The target is the Type I restriction enzyme R protein N-terminal domain-containing protein from Clostridium.

Target sequence: MSKELVKEKTLEFIKNELHFDETVVKDMPLKTYGLKTDDVADIIVEYHTDEEICPLIIVSCLSEDEEITEEALDKLMDLSDMTMAEYCIITNSKETQMYEYDGKENAYYLLNNLLTKEDIIEIMSEE

Starting minibinder: MRRLSEAMKQRKLLKLFAEFLKENGFSDEEAQDIVQLFPEFRVWLRKHGPNAKSPSSKTRDRR

Predicted complex (target, then binder):
């Protein structure tokens, strides 16, 4: 399965299974967020505030034959940091990993489960 | 009622920092140039901060 097929499958998964229907954008140029780079994110999930539209999840898609390496993760985490996102997803369709940014440790944690929109809303409502 | 995400907190703080800089004699352009360094600082902290060697060995249970 090519990278493009993995990307299309992942887009549908994020919409249908993770419930991010209207806020999911494929092939997002990072210049859209004011960055000085030609990098393009495979998929971005956005959230809206009263003042702006912000990245929530940065997604990296690999071909089915590619392994999820530390280099691929590091590149994804760089994109997440530069866009000030909260979560990362990386997948080759055989394996899908989701990470959460921790601002106190300046590190990403691998999550035990993929989070839905409702899960993330509930987490953000915790006090 | 609603908790801000880490990214929302960072964005809000940066807006306040830009206002602080302008009150202290920086132009709008100068304040924005300084604030725009923060995403790069976030990358730097991940790679050079106290937790730089433990990214993928930690897990968090979220439900």
């Amino acid at each position: 399965m090519s990278k493009e097929l993995v990307k299309e499958k992942t887009l549908e998964f994020i919409k249908n299974e993770l419930h991010f229907d209207e806020t999911v954008v494929k092939d997002m140029p990072l210049k859209t967020y004011g960055l000085k780079t030609d990098d393009v994110a495979d998929i971005i999930v956005e959230y809206h505030t009263d003042e702006e539209i912000c990245p929530l999840i940065i997604v990296s898609c690999l071909s089915e034959d590619e392994e999820i390496t530390e280099e691929a993760l590091d590149k994804l985490m760089d994109l997440s940091d530069m866009t000030m996102a909260e979560y990362c997803i990386i997948t080759n369709s055989k394996e899908t990993q989701m990470y959460e940014y921790d601002g106190k440790e300046n590190a990403y944690y691998l999550l035990n489960n993929l989070l839905t929109k409702e899960d993330i809303i509930e987490i953000m409502s915790e006090e | 009622m609603r908790r801000l995400s880490e990214a929302m907190k960072q964005r809000k703080l940066l807006k306040l920092f830009a206002e602080f800089l302008k009150e202290n004699g920086f132009s709008d352009e100068e304040a924005q140039d300084i604030v725009q360094l923060f995403p790069e600082f976030r990358v730097w902290l991940r790679k050079h901060g106290p937790n730089a060697k433990s990214p993928s060995s930690k897990t968090r249970d979220r439900r």

All structures and outcomes here are predicted rather than measured, so real binding may differ.

## Trial 1

Q: Binder S5 touches target E86, P39 touches target M82 and M84, P55 has no steady partner, and R60 forms salt bridges with target E100 and D102. Might the S5Y, P39D, P55M, R60F variant be expected to bind more poorly than the start?

A: Yes, far poorer binding is expected, so the start remains the incumbent, the best design so far. No reliable pose emerges. Removing positive charge and adding negative charge probably suits this acidic target badly.

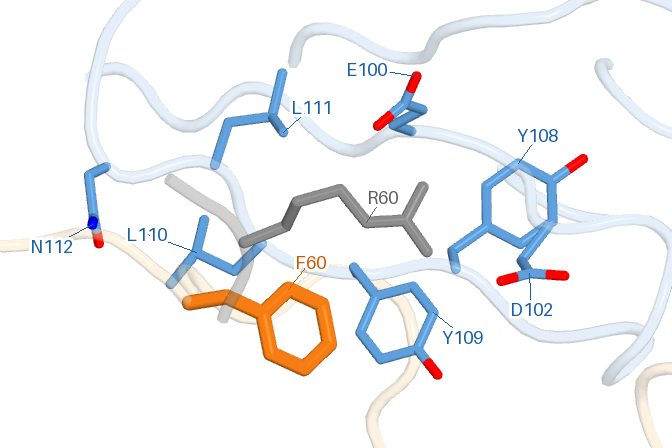
R60F overlaid on the earlier pose near target E100 and D102, with the old side chain gray, the new orange and target residues blue. Dashes in these pictures mark polar contacts in a single prediction; the text counts only contacts that most of the models share.

## Trial 2

Q: Binder R2 grazes target M124, M8 rests on target Y47, and N51 hydrogen-bonds to target E105's backbone. Do R2L, M8L and N51V improve predicted binding?

A: No, they make it worse. L2 meets target S125 and L8 adds target C54, but V51 loses contact. Valine's side chain cannot hydrogen-bond, which may contribute.

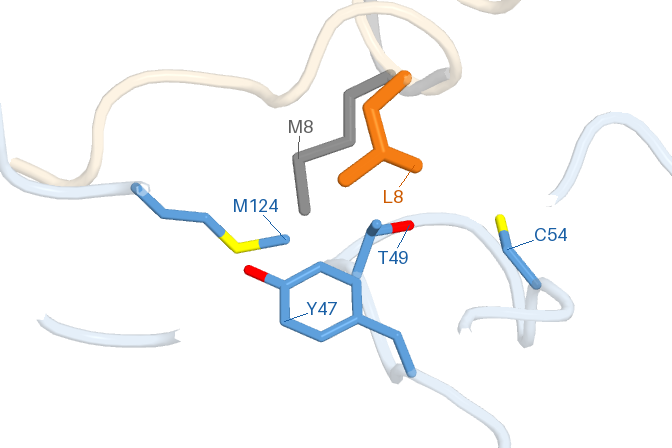
M8L beside target Y47 and C54.

## Trial 3

Q: Binder R11 touches target C54 and M84, E40 touches target M82, and R46 and R60 pair with target carboxylates. Is the R11W, E40R, R46M, R60E variant predicted to bind more strongly than the incumbent, or more weakly?

A: Far more weakly, with no dependable pose. Neutralizing R46 and reversing R60's charge likely sacrifices both sets of salt bridges.

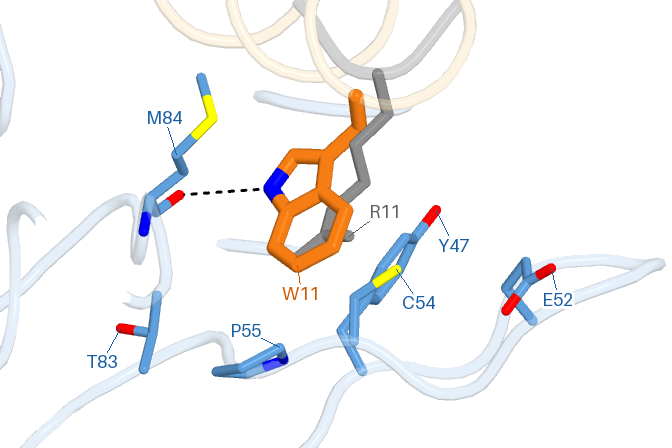
R11W near target C54, T83 and M84.

## Trial 4

Q: Binder F38 and P39 lie against target M84, while K58 brushes target Y109 and L110. Might F38Y, P39N and K58R be expected to weaken binding?

A: No; binding should be similar. Contact with target M84 thins, while R58 hydrogen-bonds to the target backbone at Y108 and L110, perhaps compensating.

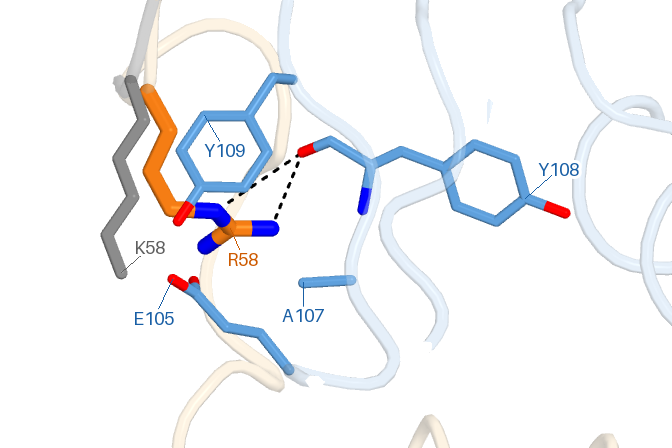
K58R beside target Y108 and Y109.

## Trial 5

Q: Binder R11, F38 and R42 all touch target M84, and R42 also bonds to target D81, A85 and Y108. Do R11V, F38Y and R42W improve predicted binding?

A: No, it worsens. The pose shifts, and all three positions lose most or all contact. Since F38Y is tolerated in trial 4, the missing arginines are likelier causes.

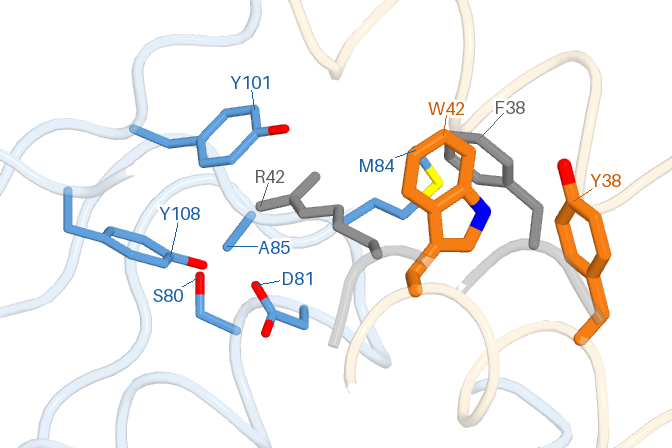
R42W and F38Y near target D81 and M84.

## Trial 6

Q: Binder S5 touches target E86, M8 touches target Y47, and V43 touches target D78, D81 and M82. Which better describes the modelled S5W, M8Y, V43K variant: a stronger binder or a weaker one?

A: Neither; it should bind about equally. W5 spreads across target Y47, L56, I120 and M124, and Y8 adds target T49. Losing contact with target M82 at binder positions 40 and 43 may offset these gains.

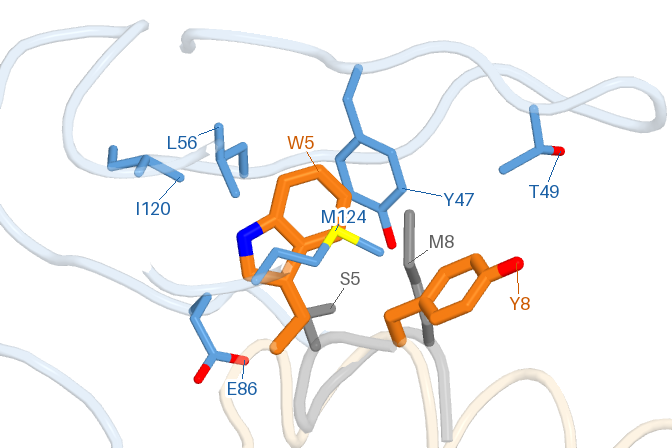
S5W and M8Y among target Y47, L56, I120 and M124.

## Trial 7

Q: Binder R3 shares a backbone hydrogen bond with target M124, L45 touches target N106, and R62 pairs with target E100 and E126. Might R3V, L45T and R62S be expected to weaken binding?

A: Yes, poorer binding is expected. V3 meets target E127, T45 retains its partner, S62 disengages, and binder R42 loses target M84 and A85. Similar losses are tolerated in other variants, so the cause is unclear.

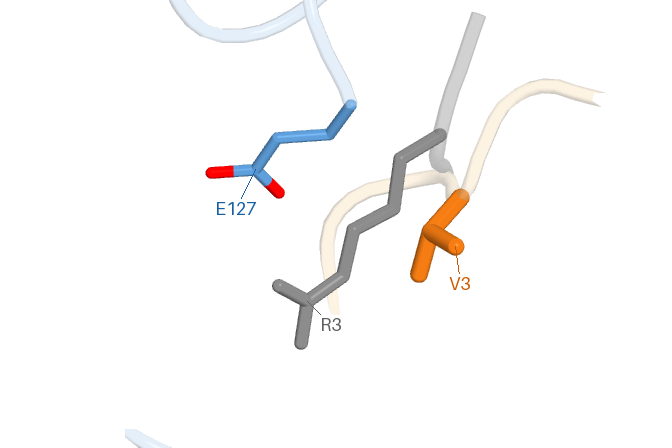
R3V near target E127, with the old binder overlaid on the new pose.

## Trial 8

Q: Binder Q10, P39 and R42 surround target M84, while R62 pairs with target E100 and E126. Do Q10Y, P39R, R42Y and R62Y improve predicted binding?

A: No, it becomes far worse, and no pose is trustworthy. Larger side chains may crowd target M84, and tyrosine cannot reproduce R42's salt bridge to target D81.

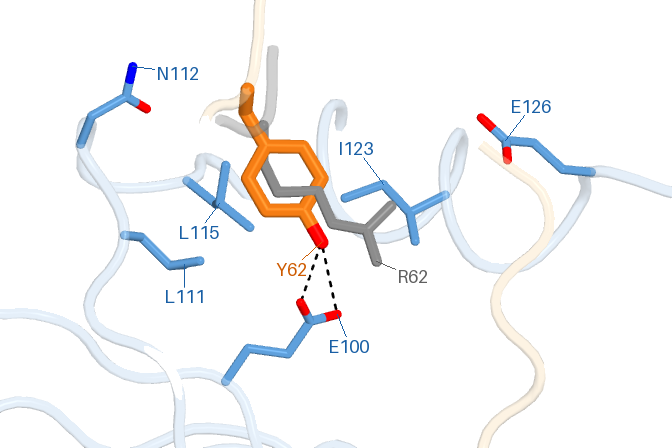
R62Y near target E100, I123 and E126.

## Trial 9

Q: Binder R11 contacts target C54, T83 and M84, L45 touches target N106, and R63 grazes target N113 and D119. Should R11I, L45T and R63T give a stronger predicted binder, or a weaker one?

A: Neither; predicted binding is comparable. I11 retains target M84, T45 hydrogen-bonds to target N106, and T63 meets target N113. Nonpolar contact may supply much of what position 11 contributes.

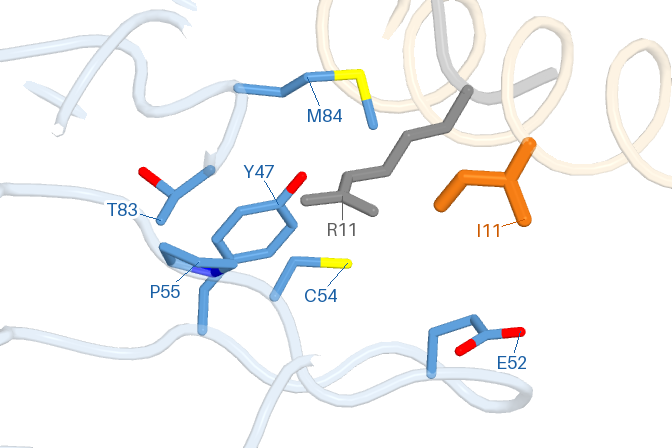
R11I beside target C54, T83 and M84.

## Trial 10

Q: Binder R3 bonds to target M124's backbone, R62 pairs with target E100 and E126, and D61 and R63 only skim the target. Might R3Y, D61N, R62H and R63D be expected to weaken binding?

A: No; little change is expected. Y3 rests on target M124 and S125, H62 hydrogen-bonds to target E100, and N61 and D63 remain peripheral. The binder's last residues apparently need not be positive.

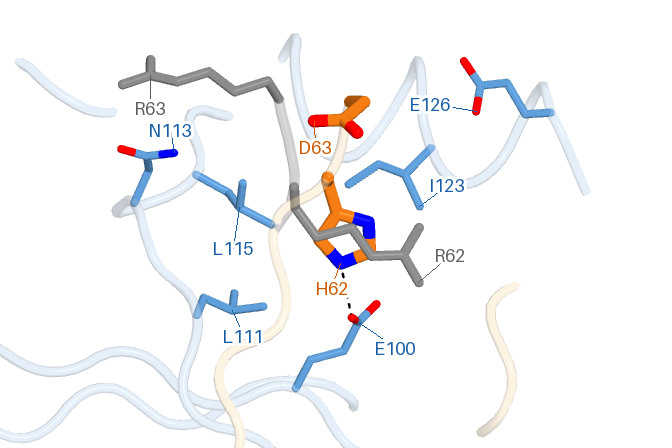
R62H and R63D near target E100, L115, I123 and E126.

## Trial 11

Q: Binder M1 and K58 make only glancing contacts, whereas R46 forms salt bridges with target D74, D78 and D81. Do M1H, R46H and K58L improve predicted binding?

A: No, they weaken it. H1 stays marginal and L58 bonds to target L110's backbone. H46 keeps target M77 and Y108 but loses the salt bridges, suggesting that short, mostly neutral histidine serves this acidic patch poorly.

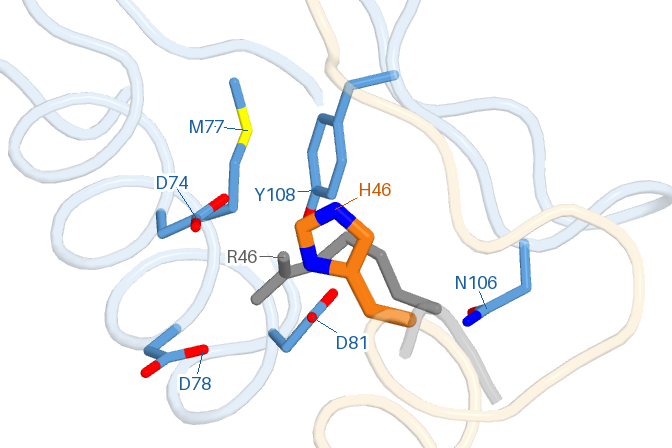
R46H facing target D74, D78 and D81.

## Trial 12

Q: Binder K15 pairs with target E51 and E52, F38 touches target M84, and R62 pairs with target E100 and E126. Is the K15N, F38W, R62K variant predicted to be stronger than the incumbent, or weaker?

A: Neither; it should bind equivalently. W38 keeps target M84, N15 merely brushes target E52, and K62 disengages. The lost salt bridges may be dispensable, or offset by a new one between binder D33 and target K36.

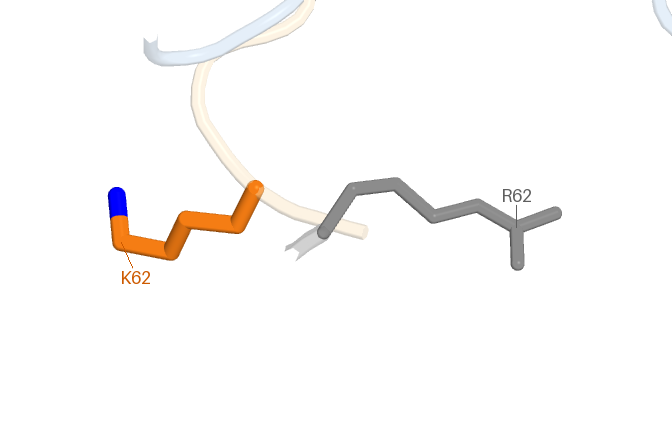
R62K with the old binder overlaid on the new pose and no target residue close enough to draw.

## Trial 13

Q: Binder R3 bonds to target M124's backbone, E6 touches target Y101 and G103, and Q36 has no lasting contact. Might R3H, E6S and Q36N be expected to weaken binding?

A: No; this variant should bind far better, and it becomes the incumbent. S6 keeps target Y101 and hydrogen-bonds to target E86 and G103, while H3 makes faint contact and N36 nothing steady. Small, neutral serine may fit better and relieve charge repulsion, though its effect is not isolated.

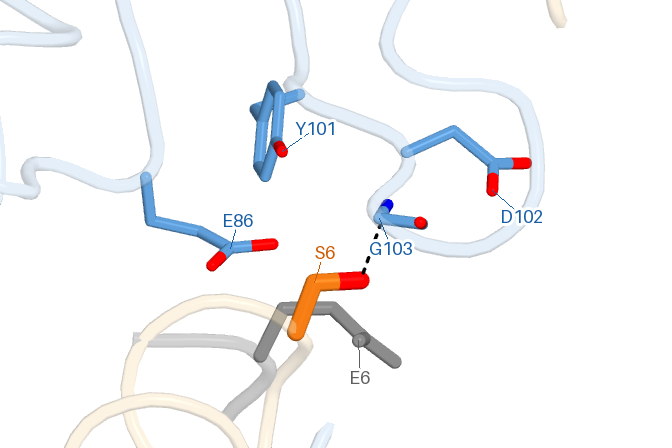
E6S among target E86, Y101 and G103.

## Trial 14

Q: Binder S5 now hydrogen-bonds to target E86 and Q10 to target Y101; Q32 lacks a steady partner, and P39 touches target M82 and M84. Do S5G, Q10E, Q32Y and P39L improve predicted binding?

A: Yes, and all four replacements join the incumbent. G5 makes little contact, E10 and L39 keep their predecessors' partners, and Y32 reaches target G34 and K36. Binder A7 also settles against target M84, E86 and Y101. The added packing, and leucine's compatibility with helices, may explain the gain.

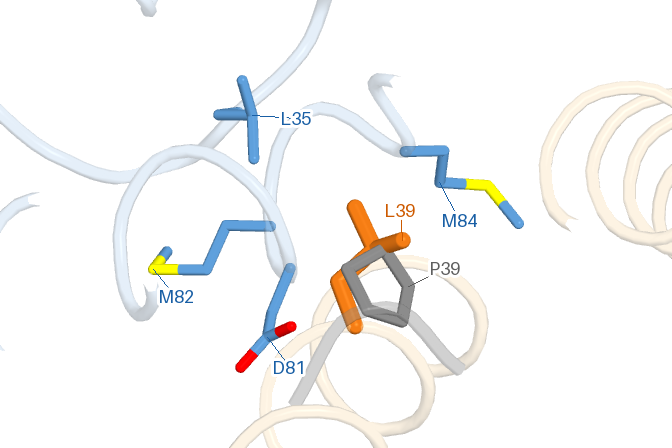
P39L beside target M82 and M84.

## Trial 15

Q: Binder D33 pairs with target K36, T59 touches target L110, and R62 pairs with target E100. Which better describes the modelled D33L, T59S, R62K variant: stronger or weaker?

A: Neither; expected binding is similar, and the incumbent stays. L33 rests against target K36, S59 grazes target Y109, and K62 disengages. Neither lost salt bridge appears essential.

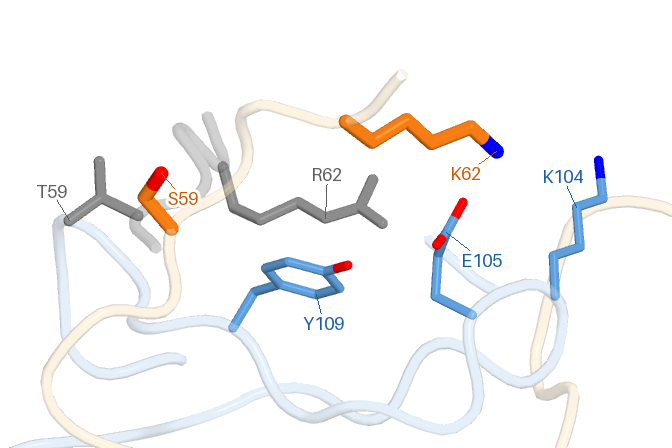
R62K and T59S with target K104, E105 and Y109, the old binder overlaid on the new pose.

## Trial 16

Q: Binder M8 touches target Y47, E86 and M124, F38 skims target M84, and R42 hydrogen-bonds to target D81 and Y101. Might M8Y, F38V and R42L be expected to weaken binding?

A: Yes, far poorer binding is expected, without a credible pose. R42L is the leading suspect, since leucine's side chain cannot hydrogen-bond and M8Y is tolerated in trial 6.

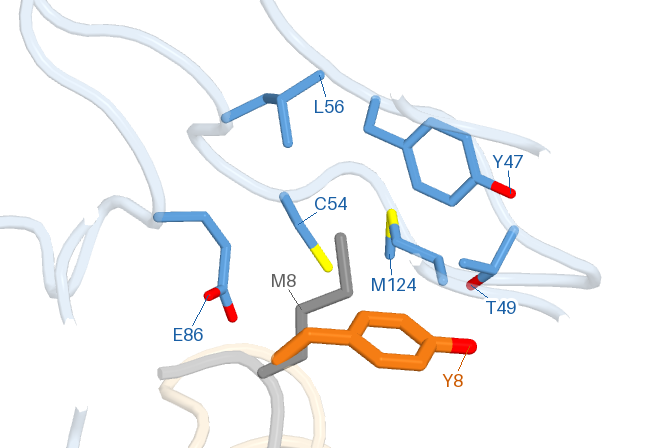
M8Y near target Y47, E86 and M124.

## Trial 17

Q: Binder R11 and R42 touch target M84, R60 pairs with target E100 and D102, and R63 with target D119. Do R11V, R42Y, R60V and R63F improve predicted binding?

A: No, it becomes far worse, and the binder cannot be placed reliably. Losing four arginines probably removes too much attraction to the acidic surface.

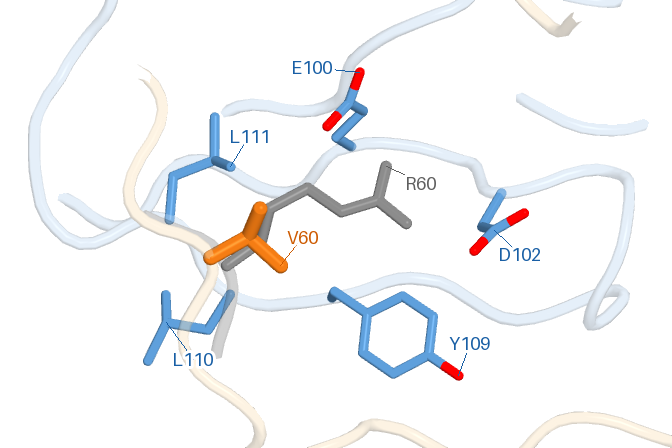
R60V near target E100, D102 and Y109.

## What the predictions favor

The best design comes from trial 14 and carries R3H, S5G, E6S, Q10E, Q32Y, Q36N and P39L. It is predicted to bind far better than the start, with a confidently modelled interface.

Final sequence: MRHLGSAMKERKLLKLFAEFLKENGFSDEEAYDIVNLFLEFRVWLRKHGPNAKSPSSKTRDRR

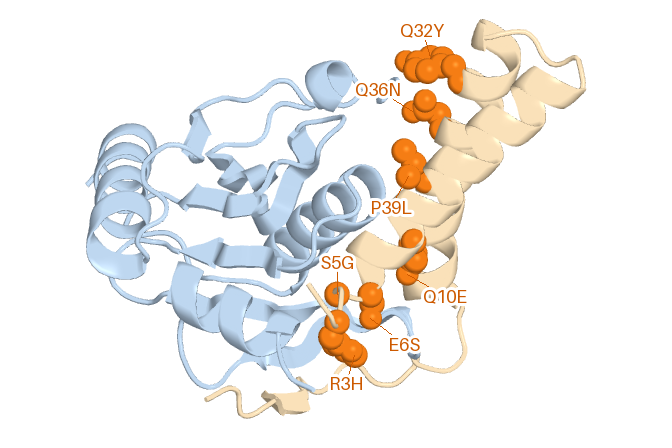
The final complex, with the target pale blue, the binder pale orange and changed side chains as orange spheres.

The predictions favor arginine at binder positions 42, 46 and 60. R42 hydrogen-bonds beside target M84, R46 pairs with target D74, D78 and D81, and R60 pairs with target E100 and D102 while its backbone bonds along a target strand. Every variant replacing one of these fares worse, although each includes other replacements.

They also favor nonpolar contact around target M82 and M84, supplied by binder A7, L14 and L39. A small polar residue at binder position 6 and tyrosine at 32 accompany the gains, and a hydrogen-bonding side chain at 51 seems worth keeping. Binder positions 5, 38, 62 and 63 are more forgiving. The changes to avoid, on these predictions, are hydrophobic, aromatic or acidic substitutes for the three key arginines, and possibly a charged residue at binder position 39.